# Nanobody replacements against a bacterial HNH endonuclease

Target, a bacterial HNH endonuclease (possibly a single domain): MENQTLEEKFEELYLKSALSEWDKAINELKNFDKKEVKSELKKKHKLLKDYIVFKLNERYGEFDNEKYDKLYQKMQEIENDCNLRSKYNSLKNRNNIKEPFNGIDNFISWYKKQEKECYYCKIAQSDLANLFKNKLITSKKPSFNSSLQIERLNPDKGYNEENCVLACCICNNAKSDMISASDFEKYFSNSVKNFYENLLKNIKPK

Starting nanobody (both chains are numbered sequentially, without an antibody scheme): EVQLVESGGGLVQAGGSLRLSCVASGISGDLTFMAWYRQPPGNERDWVATIASRGALSADSVKGRFTVSRDNAKNTLYLQMNSLEPEDTATYYCWDYEDDIWGQGTLVTVSS

Structure prediction before any mutation:
């Protein structure tokens, strides 16, 4: 019937929850609004912990917060790897690119070394996220969000450590393949920077 | 709970300098977006300067004279005020975006 160990079940529950399967987790806890859970879980880990402790006690018995904390620490590393694997797979789908960065391990190593800011306008990912959270910038396109995108400095070259940087959606899409990286830096980067700075001034006390 | 405590205010002659401090305590998260506001006597609070995750912003009225900075190791926000003018007289407050809290304020009086 099932050969799943406690550790394997913990990994399953955690990865499902961390990979945006929160609806299933919340339904089993009942009494919690989906929107509220998204907000709470980014700041507080309590609901995820309560859910996993509940499910594991239901199935295996005697599972406590200490056992949870040990397994959770291991899963935080896996969660980061899963997020980066998704980014890597998105790169592979572009223009039939077979092996960006000569493999996922090289991509992960490169990505972890990057400052989490736009190469061109220097907006930090966290500041960009605050602009979206406050509705100071919005888009109907799902791909236009606060996540930094993998940008090729020279679009005629591949995805590799020498040719890739992180860029915000405005800079990456405005540059496209029509404007060289050096020309974009020279003529456009300060304008995008100034645009974001003006918006950041509008984040105010409630 | 997070608390903000401002200090460094006082009486200073026009043209003088002061450095204000805002110490954040009880921190449970990252305090990467903070600001200084000021309330002149009988007026509303006005935005002075903001420190974001990357860089700093300031109001046009203080640009070039005031500099905001942060010591990440001490979770302290600073406001260096130079070339002070009588119209800079106000109670200065620090504000934290994440928790949406204010300090109690520190009074700066600039005499002519």
């Amino acid at each position: 019937m099932e050969n799943q160990t406690l550790e394997e079940k913990f990994e399953e529950l955690y990865l499902k929850s961390a990979l945006s399967e929160w609806d299933k987790a919340i339904n089993e806890l009942k009494n919690f609004d989906k929107k509220e859970v998204k907000s709470e879980l980014k700041k507080k880990h309590k609901l995820l912990k309560d859910y996993i402790v509940f499910k594991l006690n239901e199935r295996y018995g005697e599972f406590d917060n200490e056992k949870y904390d040990k397994l959770y620490q291991k899963m935080q590393e896996i969660e980061n790897d899963c997020n980066l694997r998704s980014k890597y797979n998105s790169l592979k789908n572009r223009n039939n690119i077979k092996e960006p960065f000569n493999g996922i391990d090289n991509f992960i190593s490169w990505y972890k070394k990057q400052e989490k800011e736009c190469y061109y306008c220097k907006i930090a990912q966290s500041d960009l996220a605050n602009l979206f959270k406050n509705k100071l910038i919005t888009s109907k396109k799902p791909s236009f969000n606060s996540s930094l995108q993998i940008e090729r400095l020279n679009p005629d070259k591949g995805y590799n450590e020498e040719n890739c940087v992180l860029a915000c959606c405005i800079c990456n899409n405005a540059k496209s393949d029509m404007i060289s990286a050096s020309d974009f830096e020279k003529y456009f980067s300060n304008s995008v920077k100034n645009f974001y700075e003006n918006l950041l001034k509008n984040i105010k006390p409630k | 709970e997070v608390q903000l405590v401002e200090s460094g205010g006082g009486l200073v002659q026009a043209g003088g300098s002061l450095r204000l401090s805002c110490v954040a305590s009880g921190i449970s998260g990252d305090l990467t977006f903070m600001a200084w506001y000021r309330q002149p006597p009988g007026n509303e609070r006005d935005w002075v300067a903001t420190i974001a995750s990357r860089g700093a912003l300031s109001a046009d009225s203080v640009k070039g004279r005031f500099t905001v900075s942060r010591d990440n190791a001490k979770n302290t926000l600073y406001l260096q005020m130079n070339s002070l003018e009588p119209e800079d007289t106000a109670t200065y407050y620090c504000w934290d975006y994440e928790d949406d809290i204010w300090g109690q304020g520190t009074l700066v009086t600039v005499s002519s």

All structures and binding effects here are computed predictions, untested by experiment.

## Trial 1: p.Tyr97Asn and p.Asp99Tyr

In the binder's CDR3, Tyr97 rests against target Asn130 and Ile203 and hydrogen-bonds to Asn134. Asp99 has no stable partner. How does this variant compare with the starting design in predicted affinity?

Prediction: It outperforms the start and becomes the reference, the design that further replacements build on.

Asn97 hydrogen-bonds to target Asn130, while Tyr99 lies against target Lys46 and Leu47 and hydrogen-bonds to Asp50. Reaching this extra patch may outweigh the packing lost at position 97.

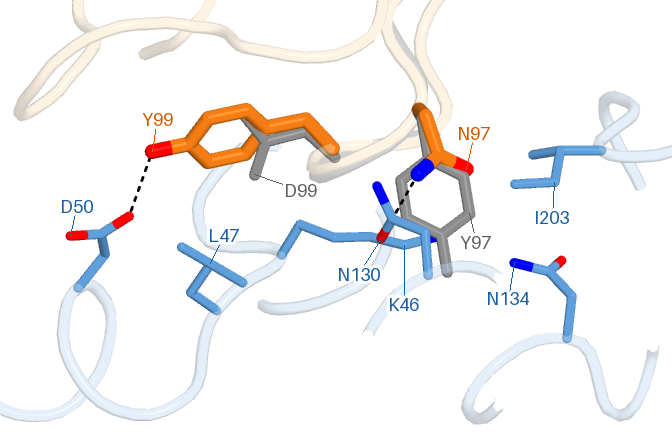
Replacements p.Tyr97Asn and p.Asp99Tyr near target Leu47, Asp50 and Asn130, with the old binder laid onto the new pose (old side chains gray, new ones orange, target residues blue). In every panel, a dashed line is a polar contact in that particular model; the text goes by what most predictions agree on, which may be fewer bonds.

## Trial 2: p.Phe33Tyr, p.Trp95Phe and p.Tyr99His

Binder Phe33, in CDR1, sits against target Leu200 and Ile203. In CDR3, Trp95 covers target Lys204 and Pro205, and Tyr99 meets Lys46, Leu47 and Asp50. If we swap these rings, do we lose predicted affinity?

Prediction: Yes, it falls steeply, and the reference stands.

No reliable binding arrangement emerges. Smaller rings at 95 and 99 may sacrifice packing, but the cause remains open.

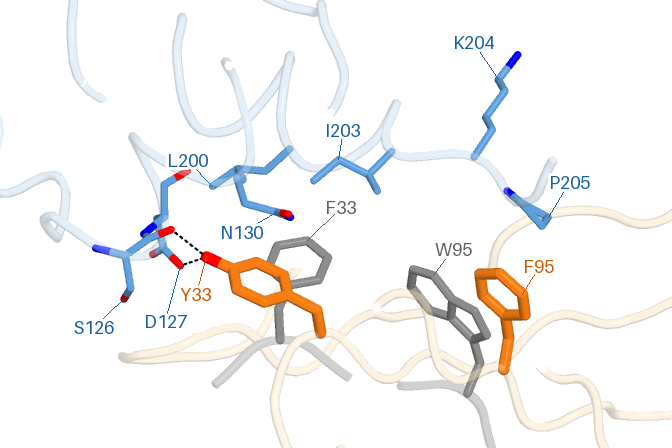
Replacements p.Phe33Tyr and p.Trp95Phe with target Leu200, Ile203, Lys204 and Pro205.

## Trial 3: p.Phe33Tyr, p.Leu57Val and p.Asn97Asp

Binder Phe33 contacts target Leu200 and Ile203, and Asn97 bonds to Asn130. In CDR2, Leu57 leans on helical target residues Glu197, Leu200 and Lys201. Is the variant expected to hold on as well as before?

Prediction: No, it holds on far less well and is dropped.

Its placement is uncertain. Valine's shorter reach or aspartate's charge could contribute, though neither is tested alone.

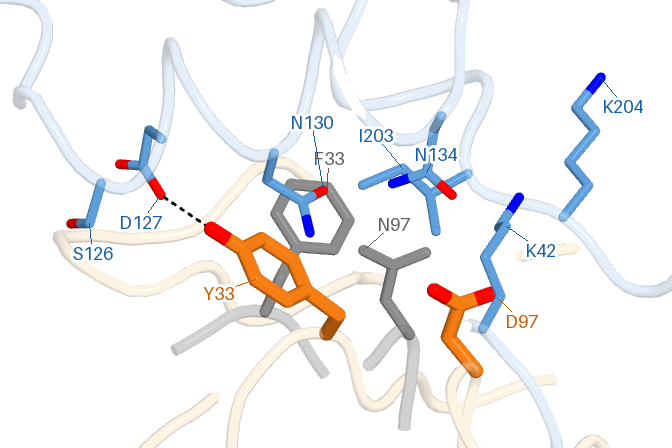
Replacements p.Phe33Tyr and p.Asn97Asp with target Asp127, Asn130 and Ile203.

## Trial 4: p.Phe33Tyr, p.Leu57Thr and p.Glu98Asp

Binder Phe33 and Leu57 share target Leu200, while CDR3's Glu98 touches target Leu47. Do these replacements leave predicted binding unchanged?

Prediction: No, binding goes down, so the reference stays.

Tyr33 keeps the packing and adds a hydrogen bond to the target's Leu200 backbone. Thr57 retains only target Lys201, and Asp98 leaves Leu47, just grazing Asn130 and Lys133. Elsewhere, binder Thr32 gains target Ser126 and Asn130, and Asn97 gains Ile203, but framework Trp47 loses Lys201. The shortened side chains plausibly cost more than the new contacts return.

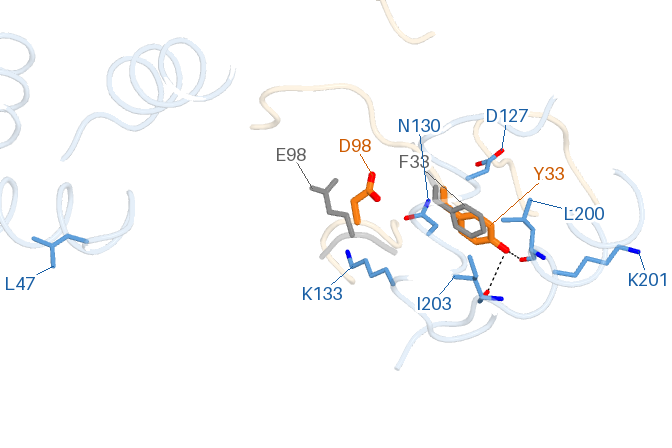
Replacements p.Phe33Tyr and p.Glu98Asp with target Leu47, Asn130, Lys133 and Leu200.

## Trial 5: p.Gly55Ser, p.Leu57Phe and p.Asn97Leu

Binder Gly55, in CDR2, makes no lasting contact. Leu57 meets target Glu197, Leu200 and Lys201, and Asn97 bonds to Asn130. How does the variant's predicted affinity compare with the reference?

Prediction: It outperforms the reference and takes its place.

Phe57 keeps leucine's partners, Ser55 brushes target Glu197 and Leu200, and Leu97 nestles against target Asn130 and Ile203. Binder Thr32 gains target Ser126, while Trp47 loses Lys201 and Arg54 loses its backbone bond to Asp127. Broader nonpolar packing probably helps, since even glutamate and lysine offer hydrocarbon stems for a ring to rest on.

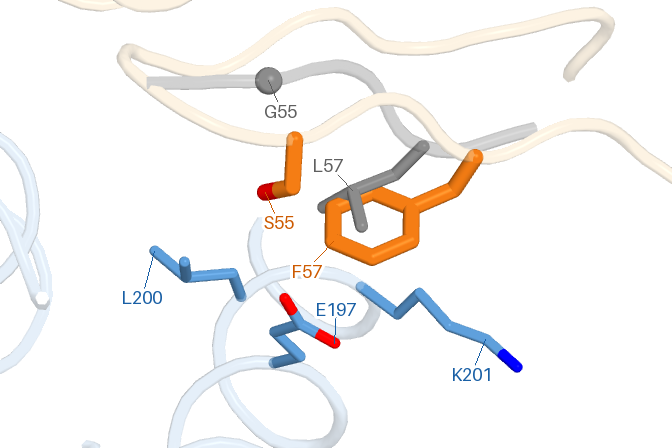
Replacements p.Leu57Phe and p.Gly55Ser with target Glu197, Leu200 and Lys201.

## Trial 6: p.Phe57Leu and p.Tyr99Lys

Binder Phe57 covers target Glu197, Leu200 and Lys201. In the new reference, Tyr99 no longer has a steady partner. If we make these replacements, do we lose predicted affinity?

Prediction: Yes, it falls sharply, and neither is kept.

The variant has no dependable pose. Leu57 served in earlier designs, which casts suspicion on Lys99: its charge might be unwelcome near target Lys46.

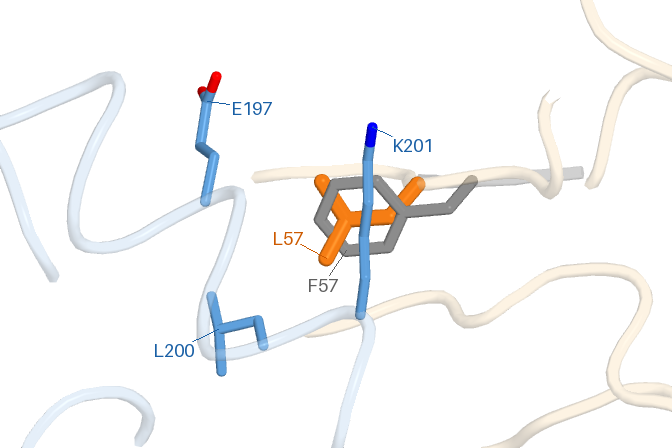
Replacement p.Phe57Leu with target Glu197, Leu200 and Lys201.

## Trial 7: p.Phe57Tyr and p.Tyr99Phe

A hydroxyl is added to binder Phe57, which lies on target Glu197, Leu200 and Lys201, and removed from the unengaged Tyr99. Is the variant predicted to grip as well as before?

Prediction: No, it grips less well, and the reference remains.

Tyr57 keeps the same partners, and Phe99 reaches target Lys46. These contacts do not explain the decline.

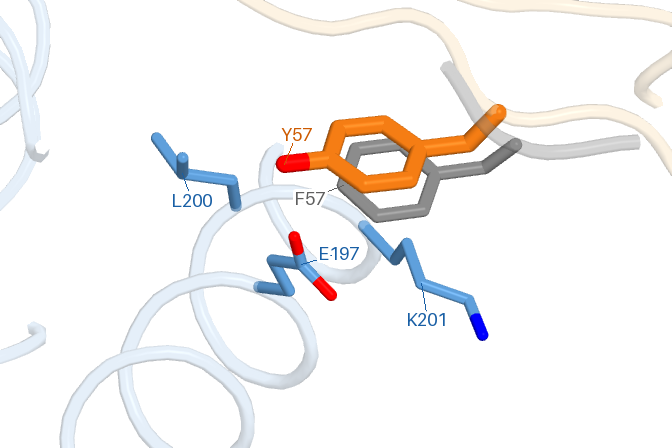
Replacement p.Phe57Tyr with target Glu197, Leu200 and Lys201.

## Trial 8: p.Ser53Ile and p.Asp100Ala

Binder Ser53, in CDR2, hydrogen-bonds to target Ser126 and Asp127, also engaging Asp127 through its backbone. CDR3's Asp100 has no regular contact. Does this pair leave predicted binding unchanged?

Prediction: No, binding drops greatly, and the pair is discarded.

No trustworthy pose results. Isoleucine is bulky and lacks a hydroxyl, so it probably suits this polar spot poorly, though Ala100 may contribute.

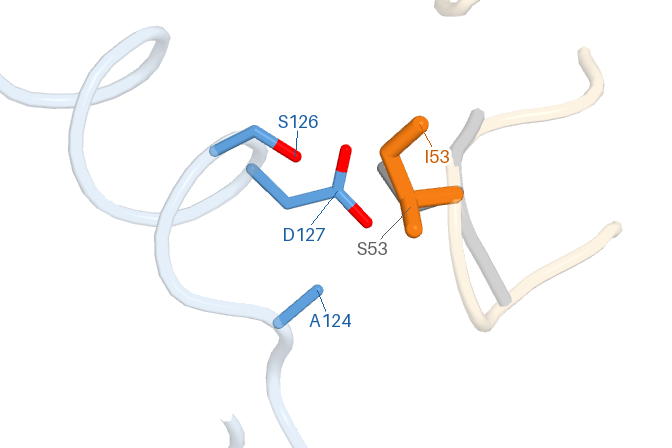
Replacement p.Ser53Ile with target Ala124, Ser126 and Asp127.

## Trial 9: p.Arg54Asn and p.Leu97Phe

Binder Arg54, in CDR2, forms a salt bridge with Glu117 in a target loop. Leu97 contacts target Asn130 and Ile203. Where does the variant stand in predicted affinity?

Prediction: It falls short of the reference, which is retained.

Asn54 hydrogen-bonds to target Glu117 and the Lys122 backbone. Phe97 adds target Asn134 to leucine's partners, and binder Ser55 settles against target Glu197. These gains may not repay the lost charge pairing.

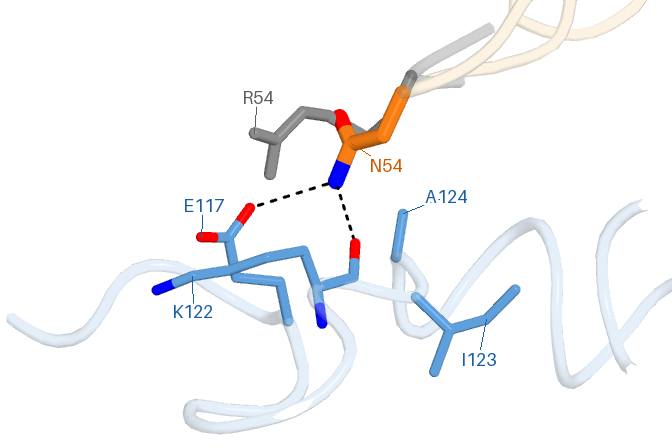
Replacement p.Arg54Asn with target Glu117, Lys122 and Ala124.

## Trial 10: p.Leu97Met and p.Tyr99Ser

Binder Leu97 sits against target Asn130 and Ile203, while Tyr99 lacks a consistent partner. If we introduce methionine and serine, do we lose predicted affinity?

Prediction: Yes, affinity falls, and the reference carries on.

Met97 touches the same residues, and Ser99 is also unengaged, so the contacts offer no explanation. Methionine's flexibility could make it costlier to fix in place.

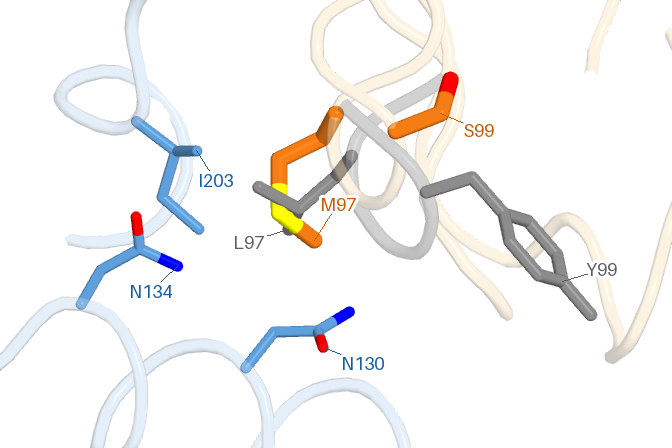
Replacements p.Leu97Met and p.Tyr99Ser with target Asn130, Asn134 and Ile203.

## Trial 11: p.Phe33Tyr, p.Arg54His and p.Trp95Met

Binder Phe33 meets target Leu200 and Ile203, Arg54 pairs with Glu117, and Trp95 covers Lys204 and Pro205. Is the variant expected to hold the target as well as before?

Prediction: No, it holds on much less well and is set aside.

Its position cannot be modelled with confidence. Histidine is shorter than arginine and mostly neutral, and methionine lacks tryptophan's flat face, so separate anchors may weaken together.

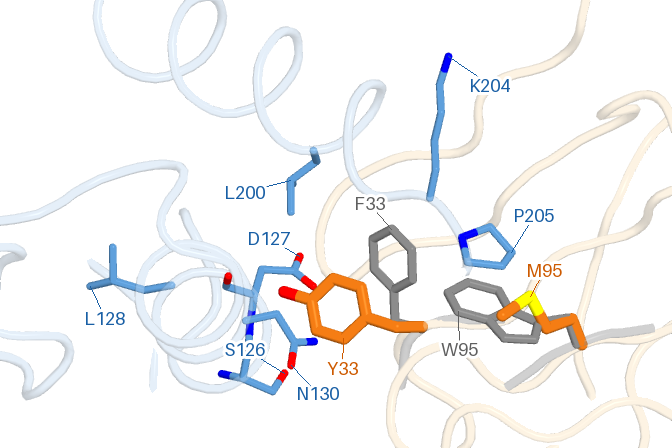
Replacements p.Phe33Tyr and p.Trp95Met, with the variant laid onto the earlier design's pose, near target Leu200, Lys204 and Pro205.

## Trial 12: p.Phe33His and p.Tyr99Trp

Binder Phe33 rests on target Leu200 and Ile203, and Tyr99 has no fixed contact. Do these ring exchanges leave predicted binding unchanged?

Prediction: No, binding goes up, and this variant becomes the reference.

His33 preserves the packing, and Trp99 reaches target Leu47. Binder Thr32 gains a hydrogen bond to target Asn130, and binder Trp47 regains target Lys201. A compact ring at 33 may let its neighbours settle while the larger ring at 99 extends the interface, but their effects cannot be separated.

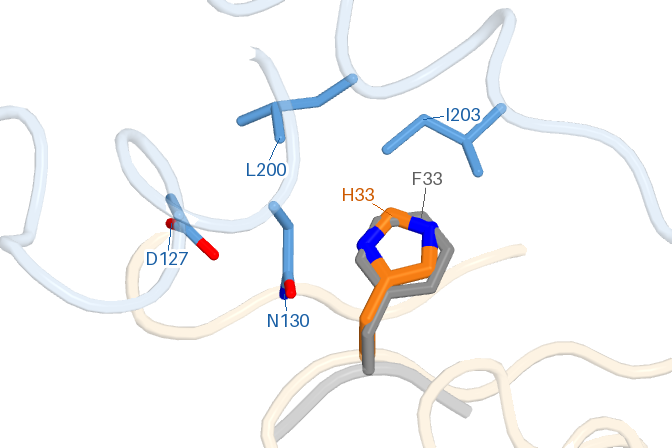
Replacement p.Phe33His with target Asp127, Asn130, Leu200 and Ile203.

## Trial 13: p.Ser53Thr and p.Leu97Asn

Binder Ser53 bonds to target Ser126 and Asp127, and Leu97 lies against Asn130 and Ile203. How does this variant compare in predicted affinity?

Prediction: It falls short, leaving the reference in place.

Thr53 keeps serine's bonds and touches target Ala124. Asn97 bonds to target Asn130 and Asn134 while still meeting Ile203, and binder His33 bonds to the target's Leu200 backbone. The added contacts do not account for a loss, although polar groups must give up water to form such bonds.

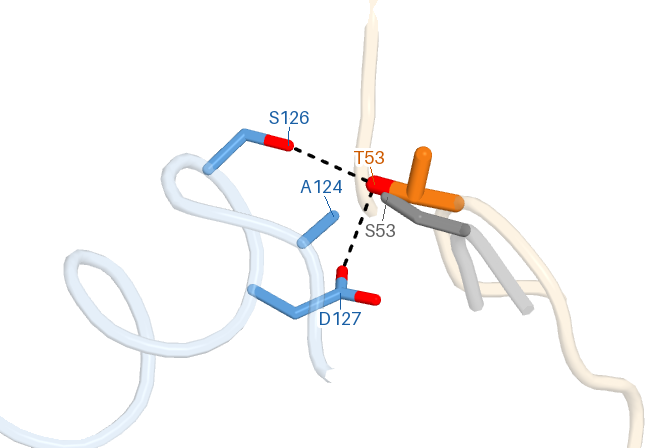
Replacement p.Ser53Thr with target Ala124, Ser126 and Asp127.

## Trial 14: p.Ser28Gln, p.Arg54Tyr and p.Ile101Glu

Binder Ser28, in CDR1, skims target Lys49 and Tyr72. Arg54 now forms salt bridges with target Glu115 and Glu117 and touches Ala124. CDR3's Ile101 has no stable partner. If we replace all three, do we lose predicted affinity?

Prediction: Yes, affinity falls, and none is adopted.

Gln28 rests on target Tyr72, and Glu101 stays unengaged. Tyr54 hydrogen-bonds to target Glu117 and lies against it and Ala124, but cannot form salt bridges. This acidic loop again seems to prefer a positive charge.

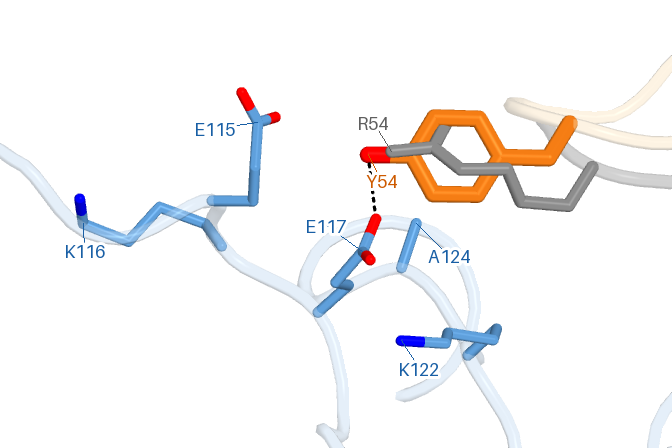
Replacement p.Arg54Tyr with target Glu115, Glu117 and Ala124.

## Trial 15: p.Ser53Asn and p.Leu97Phe

Binder Ser53 bonds to target Ser126 and Asp127, while Leu97 contacts Asn130 and Ile203. With larger residues at both, is the variant predicted to hold on as well?

Prediction: No, it holds on far more weakly, and the reference stays.

No convincing pose is found. Phe97 is accommodated in trial 9, so Asn53 is the likelier problem, perhaps unable to reproduce serine's bonding geometry.

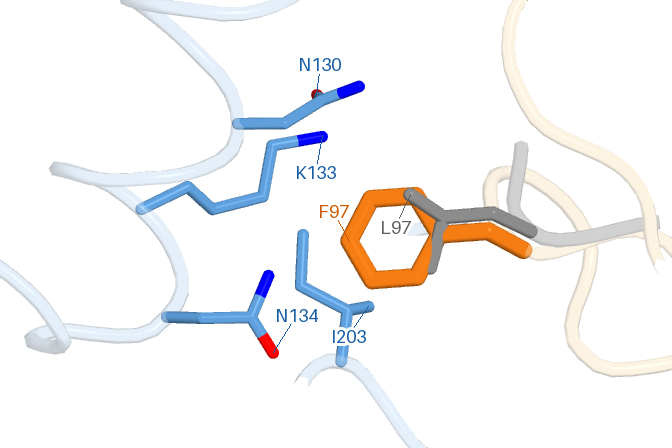
Replacement p.Leu97Phe with target Asn130, Asn134 and Ile203.

## Trial 16: p.His33Asn and p.Asp100Phe

Binder His33 packs against target Leu200 and Ile203, and Asp100 lightly touches Pro205 and Lys206. Does this pair leave predicted binding unchanged?

Prediction: No, binding declines steeply, and both are rejected.

The pose is unreliable. Asn33 removes a ring from a nonpolar patch, and Phe100 puts bulk in place of a negative charge near target lysines. Either could hurt.

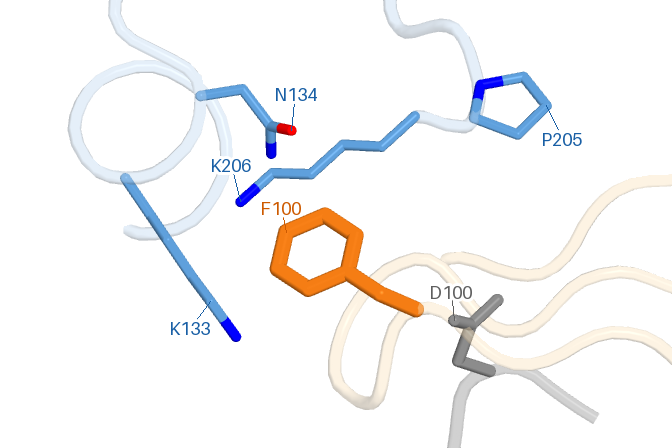
Replacement p.Asp100Phe with target Lys133, Pro205 and Lys206.

## Trial 17: p.Phe57Ile, p.Trp95Ser and p.Leu97Phe

Binder Phe57 lies on target Glu197, Leu200 and Lys201, Trp95 on Lys204 and Pro205, and Leu97 on Asn130 and Ile203. How does the variant measure up in predicted affinity?

Prediction: It falls far short, so the reference is unchanged.

It cannot be placed with assurance. Removing the rings at 57 and 95 probably strips away much of the packing surface.

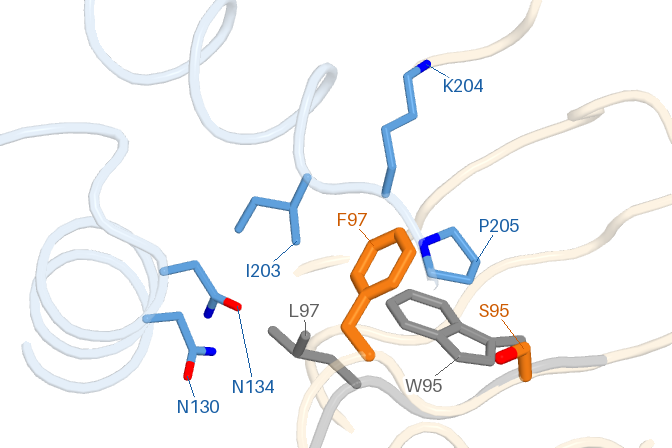
Replacements p.Leu97Phe and p.Trp95Ser, with the variant laid onto the earlier design's pose, near target Asn130, Ile203, Lys204 and Pro205.

## Trial 18: p.Ala52Gly and p.Ser53Gly

In CDR2, binder Ala52 grazes target Asp127 and Leu200, and Ser53 bonds to Ser126 and Asp127. If both become glycine, do we lose predicted affinity?

Prediction: Yes, it falls greatly, and the reference is kept.

Gly52 only brushes target Asp127, and Gly53 retains just the backbone bond to it. Losing the hydroxyl's bonds likely matters, and adjacent glycines may loosen the loop.

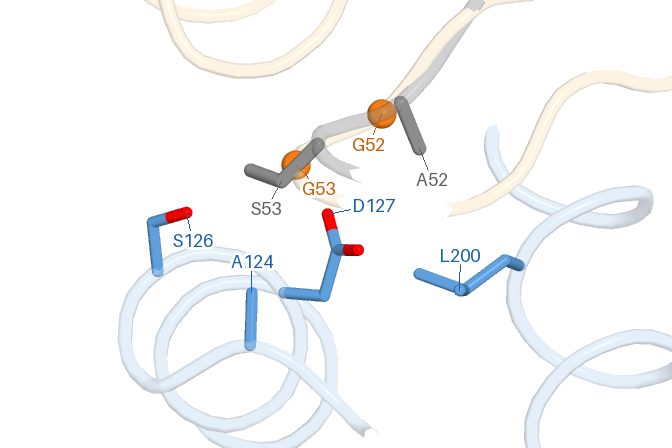
Replacements p.Ser53Gly and p.Ala52Gly with target Ser126, Asp127 and Leu200.

## The resulting design

The best design comes from trial 12 and carries p.Phe33His, p.Gly55Ser, p.Leu57Phe, p.Tyr97Leu and p.Asp99Trp relative to the start. Its predicted binding is far better than the starting nanobody's, with moderate confidence in the modelled interface.

Final sequence: EVQLVESGGGLVQAGGSLRLSCVASGISGDLTHMAWYRQPPGNERDWVATIASRSAFSADSVKGRFTVSRDNAKNTLYLQMNSLEPEDTATYYCWDLEWDIWGQGTLVTVSS

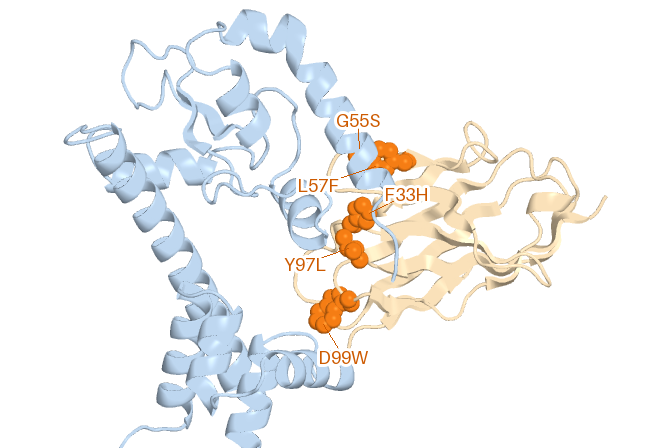
The whole final complex, with the target pale blue, the binder pale orange and side chains that differ from the start as orange spheres.

## What this target wants from a binder

Every trial changes several residues, so preferences at individual positions are inferences.

The predictions favor broad packing along the target's Glu197 to Pro205 stretch. The binder supplies compact His33 against Leu200 and Ile203, Phe57 over Glu197, Leu200 and Lys201, Leu97 against Ile203 and Asn130, and Trp95 over Lys204 and Pro205. Framework Tyr37, Trp47 and Trp102 complete this surface, and Trp99 extends the interface to target Leu47.

They also favor precise polar partners: small, hydroxyl-bearing Ser53 for target Ser126 and Asp127, positively charged Arg54 for Glu115 and Glu117, and Thr32 for Ser126 and Asn130.

The predictions argue against replacing binder Ser53 or Arg54, shrinking Trp95, or shortening residue 57. Variants with tyrosine or asparagine at 33, lysine at 99, or a replacement for Asp100 also fare poorly. Extra hydrogen bonds alone do not ensure better predicted binding, especially when they come at the expense of nonpolar packing or a salt bridge.